Scientist: The target is a polymerase beta nucleotidyltransferase domain-containing protein from the Patescibacteria group.

Target sequence: MGDLRSIIREAIPILKRYNIRKAALFGSVVRGDSTPASDVDMLIDPPPDFSLFDRAGLTVDLEETLHRPVDVVDYKSIKPLLRESILHYEYPFL

Starting minibinder: PSVLDLMSPKDIRIMKRWLLTGKISQRAVLRAKRTLDAGGGQDEFPEDVRNYSAESIEALAEIYRSMQ

Computed backbone of the complex, before any changes:
Amino acid sequence: MGDLRSIIREAIPILKRYNIRKAALFGSVVRGDSTPASDVDMLIDPPPDFSLFDRAGLTVDLEETLHRPVDVVDYKSIKPLLRESILHYEYPFL
Amino acid sequence: PSVLDLMSPKDIRIMKRWLLTGKISQRAVLRAKRTLDAGGGQDEFPEDVRNYSAESIEALAEIYRSMQ
């Protein structure tokens, strides 16, 4: 819970700078089997003009603030096989 | 002037990581670059990268070359 809360607190201002209004955590950080060194898996719903360059910059900013690897996934890019599993266990925070 | 001249080194490192880890297919990027060089457009890109702009493909291809 503290890890999850800390991630959310630090991520929100960064996501807002990129005009992202919907985000969730998923994966090991939500299931409670992560460590402070574990990757952070994050879903976003980006604005319409969000480029690959914006995604790179967002990833850099998140990793620098959280001091751990971050994997940013667009809700629209979730592979069909994984969609139900990921969305059933997502932790929305924005 | 190169697209990379407009990017931060940290952003370039992330895109390198995507190419190295396979999150973005190196082969698909190179095919898309050949399409652009031949005067083609996004509709002729491999499916994996069809949603990427020409500018993104140019950046990725240039990053790939810097890795060689």

Colleague: Every structure here is a computed model, and every binding outcome is a prediction rather than a measurement.

Scientist: What happens with leucine in place of the binder's Trp18 and tyrosine in place of Lys23?

Colleague: Trp18, in helix 1, lies against the target's Leu52, Arg55 and Ala56, while Lys23, in a loop, forms a salt bridge with target Asp71. Predicted affinity is much lower, and no reliable pose emerges. Losing either the broad ring or the charge pair could be responsible.

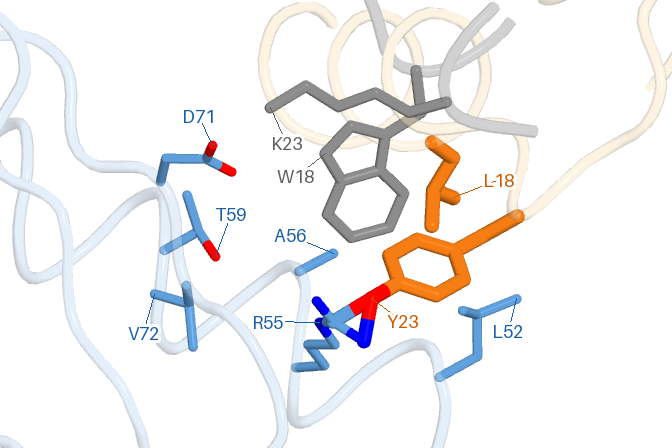
Leucine in place of Trp18 and tyrosine in place of Lys23 near target Leu52, Arg55, Ala56 and Asp71, with old side chains gray, new ones orange and target residues blue. In every panel, a dashed line is a polar contact in that particular model; the text goes by what most predictions agree on, which may be fewer bonds.

Scientist: And tryptophan in place of Glu55, with serine in place of Leu60?

Colleague: Both sit in helix 3, where Glu55 touches target Phe53 and Leu60 touches target Leu52. This variant is far less likely to bind, by the model, and its placement is uncertain. Small, polar serine may strip away hydrophobic packing, or tryptophan may crowd the site.

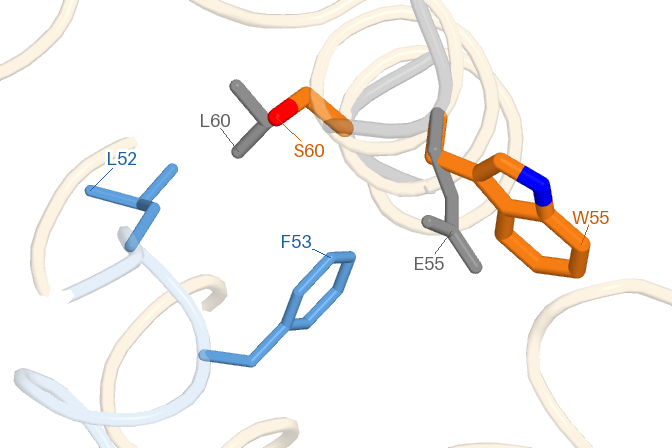
Tryptophan in place of Glu55 and serine in place of Leu60, overlaid on the earlier pose beside target Leu52 and Phe53.

Scientist: What about histidine in place of Ile14, again with tryptophan in place of Glu55?

Colleague: Ile14 reaches from helix 1 to the target's Ala56, Thr59 and Val60, and Glu55 meets its Phe53. The pair is expected to reduce affinity sharply, leaving no dependable pose. Histidine may be too polar for that patch, though neither replacement is isolated.

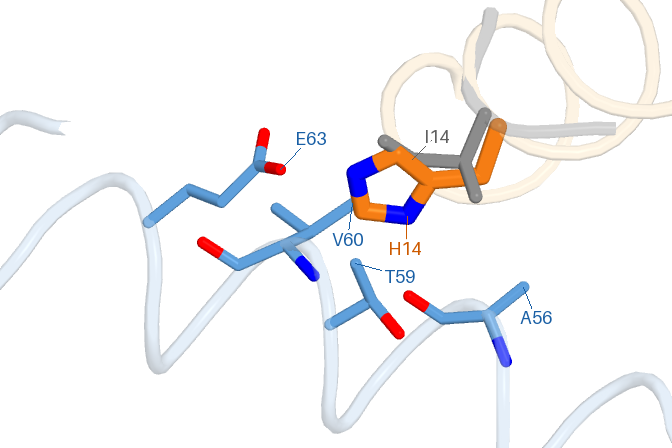
Histidine in place of Ile14, overlaid on the earlier pose near target Ala56, Thr59 and Val60.

Scientist: What does arginine in place of Ala59 do?

Colleague: Ala59, in helix 3, rests against target Phe53. Predicted affinity is lower, and the model cannot settle on a binding arrangement. A long, charged side chain probably fits poorly where a methyl group meets the ring.

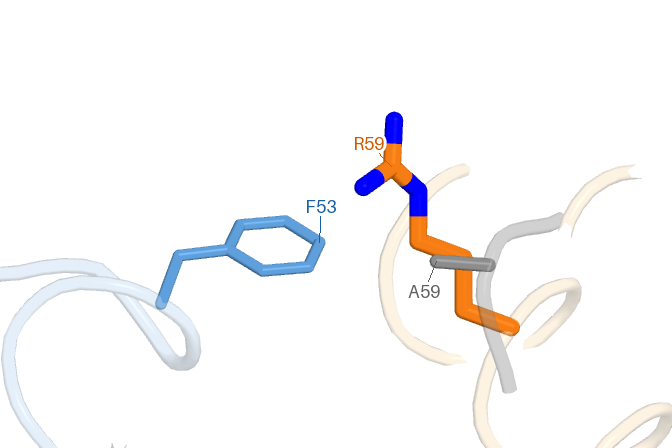
Arginine in place of Ala59, beside target Phe53.

Scientist: And glycine in place of both Met15 and Ala59?

Colleague: Met15, in helix 1, touches the target's Leu52, Phe53 and Ala56, and Ala59 shares that Phe53. This is predicted to diminish binding greatly, with no trustworthy pose. Glycine removes side-chain packing and tends to loosen helices, and either effect could matter.

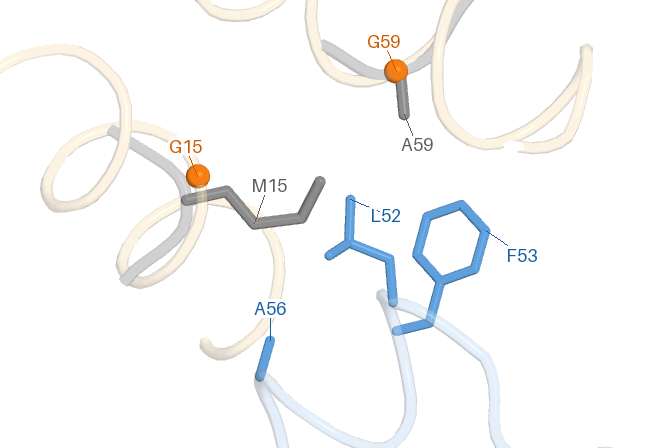
Glycine in place of Met15 and Ala59, overlaid on the earlier pose with target Leu52, Phe53 and Ala56.

Scientist: How about valine in place of Met15 and phenylalanine in place of Arg17?

Colleague: Met15 covers that hydrophobic patch, while Arg17, on the same helix, pairs with target Glu63. Predicted affinity is far lower, so the starting design remains the current lead. The new contacts are uncertain, but phenylalanine cannot make a salt bridge, and valine may lack methionine's reach.

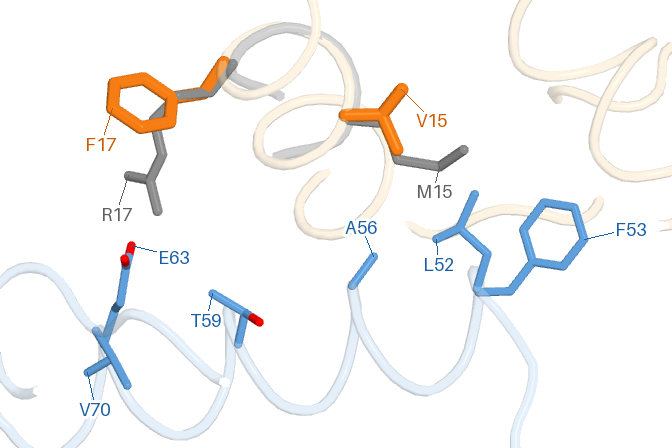
Valine in place of Met15 and phenylalanine in place of Arg17, overlaid on the earlier pose near target Leu52, Phe53, Ala56 and Glu63.

Scientist: What about glutamine in place of Asp11 and valine in place of Ile14?

Colleague: In helix 1, Asp11 touches target Ala56, and Ile14 touches target Ala56, Thr59 and Val60. The pair is expected to enhance affinity greatly, and this variant becomes the current lead. Gln11 hydrogen-bonds to the backbone of target Phe53 and lies against Ala56 and Gly57. Val14 keeps target Ala56 and Thr59 but lets go of Val60. Glutamine's longer reach and neutral amide plausibly help, though the credit cannot be divided between the replacements.

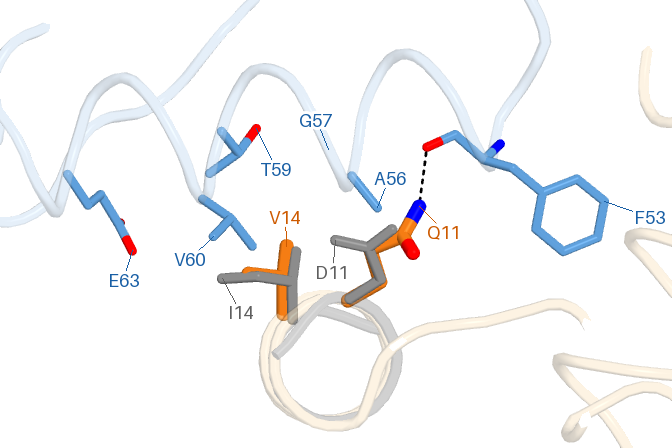
Glutamine in place of Asp11 and valine in place of Ile14, with target Phe53, Ala56, Gly57, Thr59 and Val60.

Scientist: From that lead, what about arginine in place of Met7 and leucine in place of Ile24?

Colleague: Both are loop residues, Met7 touching target Phe53 and Ile24 touching target Leu52. The variant is less likely to bind, by the model. Each new residue keeps the same partner, so the contacts don't explain the decline.

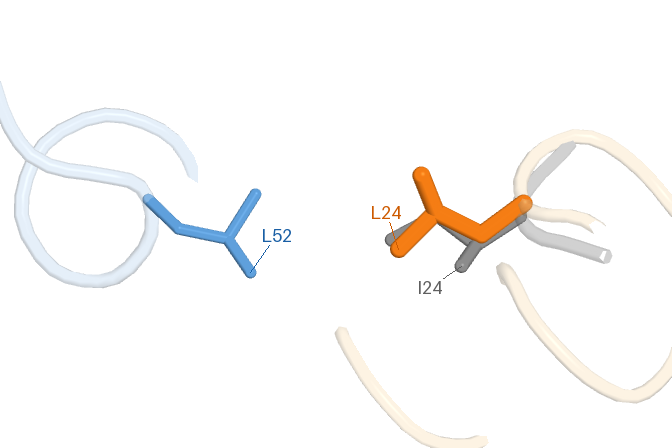
Leucine in place of Ile24, beside target Leu52.

Scientist: And proline in place of Glu55?

Colleague: Glu55 lies against target Phe53. Predicted affinity is essentially unchanged, and the current lead keeps glutamate. Proline touches the same ring, which suggests that this contact needs no negative charge.

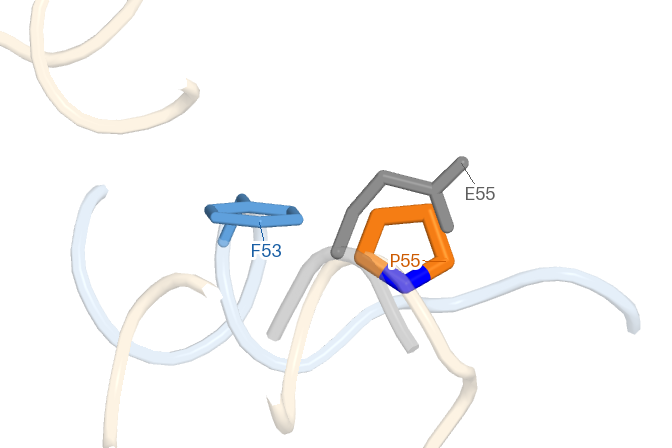
Proline in place of Glu55, beside target Phe53.

Scientist: What comes of isoleucine in place of Lys10 and serine in place of Trp18?

Colleague: Lys10, in helix 1, runs along target Val60 and forms a salt bridge with target Glu64. Trp18 covers the target's Leu52, Arg55 and Ala56. These replacements are predicted to diminish binding severely, and no convincing pose remains. Removing the charge, the large aromatic surface or both probably accounts for it.

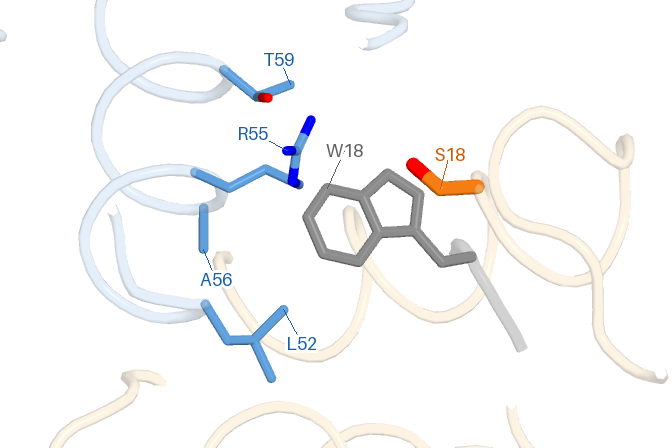
Serine in place of Trp18, near target Leu52, Arg55 and Ala56.

Scientist: And histidine in place of Arg17, with glutamine in place of Trp18?

Colleague: Arg17 supplies the salt bridge to target Glu63, and Trp18 the packing around target Leu52. Binding is much less likely, by the model, which cannot place the binder reliably. Histidine is shorter than arginine and mostly neutral, while glutamine has no ring, so both interactions may suffer.

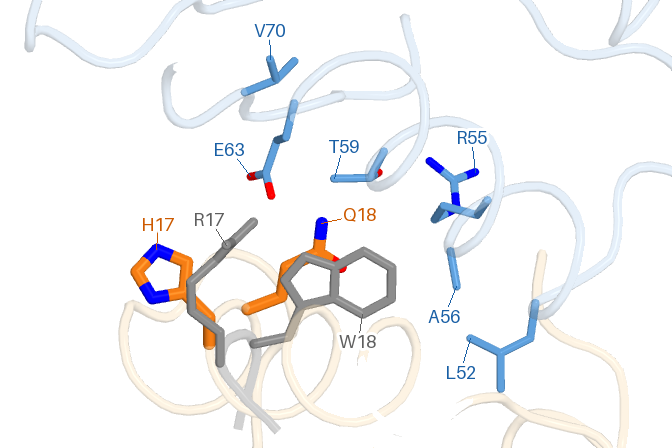
Histidine in place of Arg17 and glutamine in place of Trp18, near target Leu52, Arg55, Ala56 and Glu63.

Scientist: What about phenylalanine in place of Val14 and glutamate in place of Trp18?

Colleague: Val14 meets target Ala56 and Thr59, and Trp18 meets target Leu52, Arg55 and Ala56. Predicted affinity is much lower. Phe14 keeps valine's partners, while Glu18 trades tryptophan's packing for a salt bridge with target Arg55. The binder's Lys23 also loses its packing against target Asp71. The new charge pair apparently cannot offset the lost packing, and phenylalanine's bulk may add a cost.

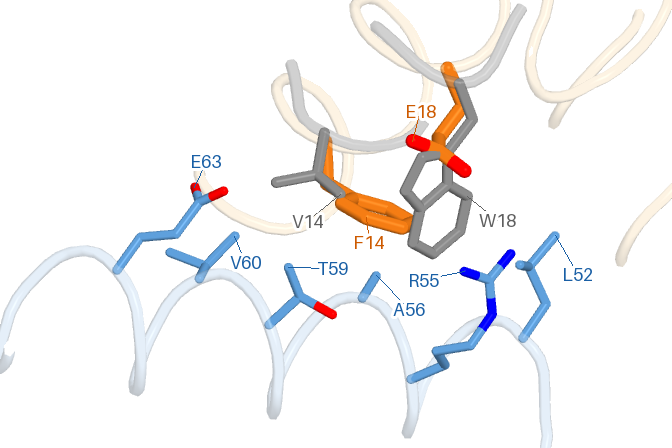
Phenylalanine in place of Val14 and glutamate in place of Trp18, with target Leu52, Arg55, Ala56 and Thr59.

Scientist: How does phenylalanine in place of both Ile24 and Leu60 fare?

Colleague: Both original residues press against target Leu52. The change is expected to reduce affinity substantially. Both rings still reach that leucine, but the binder's Met15 no longer does. The extra bulk may disturb a closely fitted cluster.

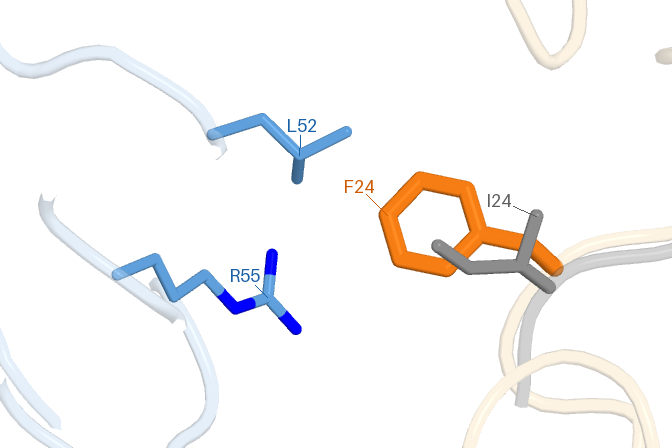
Phenylalanine in place of Ile24, near target Leu52 and Arg55.

Scientist: And aspartate in place of Val14?

Colleague: Val14 sits against target Ala56 and Thr59. Predicted affinity is far lower. The pose shifts, putting Asp14 against target Gly57 and Val60, near the like charge of target Asp61. The binder's Lys10 leaves target Val60 and Glu64 to pair with Asp61, while its Arg17 takes over both abandoned partners. Charge repulsion and lost nonpolar packing probably outweigh the new salt bridges.

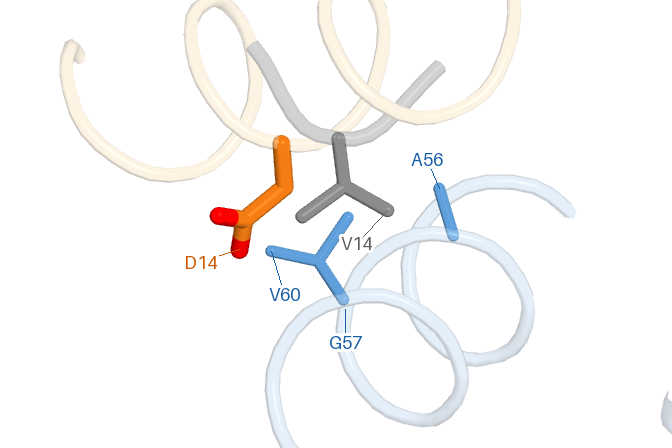
Aspartate in place of Val14 near target Ala56, Gly57 and Val60, with the old binder overlaid on the new pose.

Scientist: What does tyrosine in place of Gln11 do?

Colleague: Gln11 hydrogen-bonds to the target's Phe53 backbone and touches its Ala56 and Gly57. Tyrosine is predicted to diminish binding greatly. It keeps the packing but loses the hydrogen bond, suggesting that the bond matters, although the ring's size could also contribute.

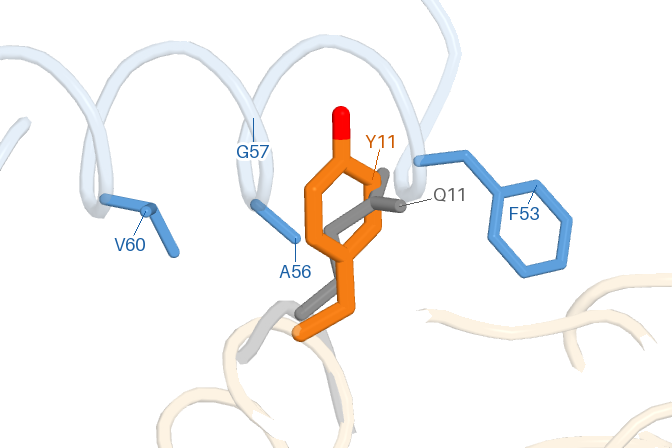
Tyrosine in place of Gln11, with target Phe53, Ala56 and Gly57.

Scientist: And leucine in place of Met7?

Colleague: Met7 reaches from its loop to target Phe53. Leucine is predicted to boost binding, and this variant becomes the current lead. Leu7 keeps the contact, and the binder's Leu6 now joins it on the ring. The branched, less flexible side chain may help seat the loop.

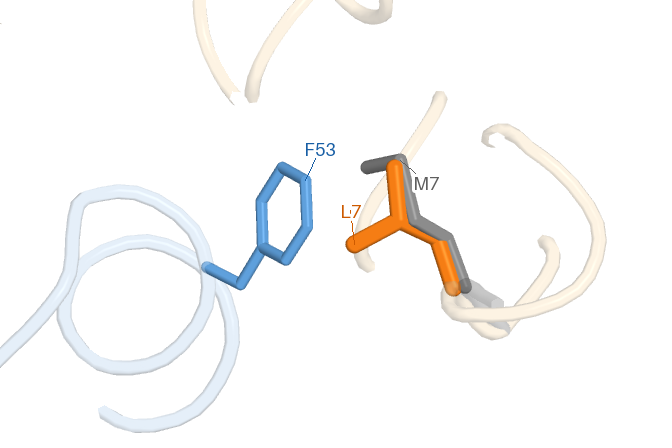
Leucine in place of Met7, beside target Phe53.

Scientist: What about alanine in place of Ser66?

Colleague: Ser66, in helix 3, has no consistent contact with the target. Predicted affinity stays about the same, so serine is retained. Alanine makes no lasting contact either, which probably explains the lack of effect.

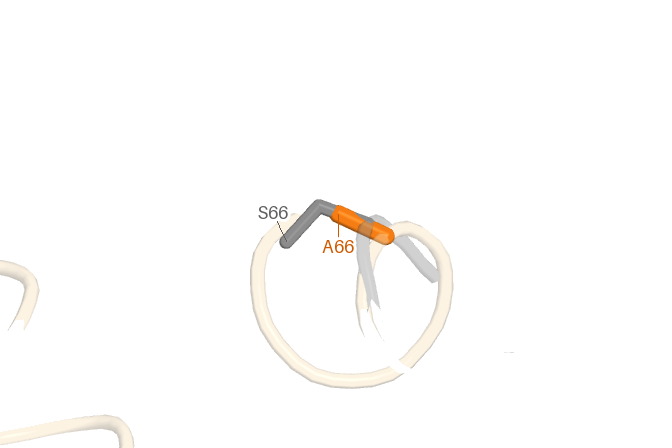
Alanine in place of Ser66, with no target residue near enough to draw.

Scientist: Which design ranks best overall?

Colleague: The one with leucine in place of Met7, glutamine in place of Asp11 and valine in place of Ile14. Its predicted affinity is much higher than the starting design's, and its interface is modelled with confidence.

Its sequence is: PSVLDLLSPKQIRVMKRWLLTGKISQRAVLRAKRTLDAGGGQDEFPEDVRNYSAESIEALAEIYRSMQ

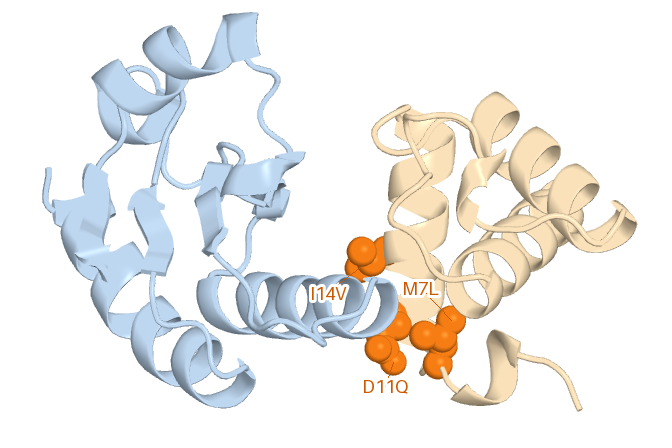
The whole final complex, with the target pale blue, the binder pale orange and the side chains that differ from the start as orange spheres.

Scientist: So what does this target want from a binder?

Colleague: The predictions favor a close, largely nonpolar fit around the target's Leu52 and Phe53. The binder's Trp18, Ile24, Tyr52, Ser56 and Leu60 surround the leucine, while its Leu6, Leu7, Met15, Glu55 and Ala59 meet the phenylalanine. Leucine is preferred to methionine at binder position 7, and position 55 tolerates proline.

Along the binder's helix 1, they favor glutamine at 11 to hydrogen-bond with the target backbone, a compact nonpolar residue at 14 and a broad aromatic at 18. Positive charges at binder positions 10, 17 and 23 pair with target Glu64, Glu63 and Asp71, respectively. The case for those charges and for Trp18 is less direct, since each changes only alongside another residue.

The predictions argue against aspartate at binder position 14, tyrosine at 11 and arginine at 59. Judging from paired replacements, they also disfavor putting glycine in the contacting helices or crowding target Leu52 with extra rings.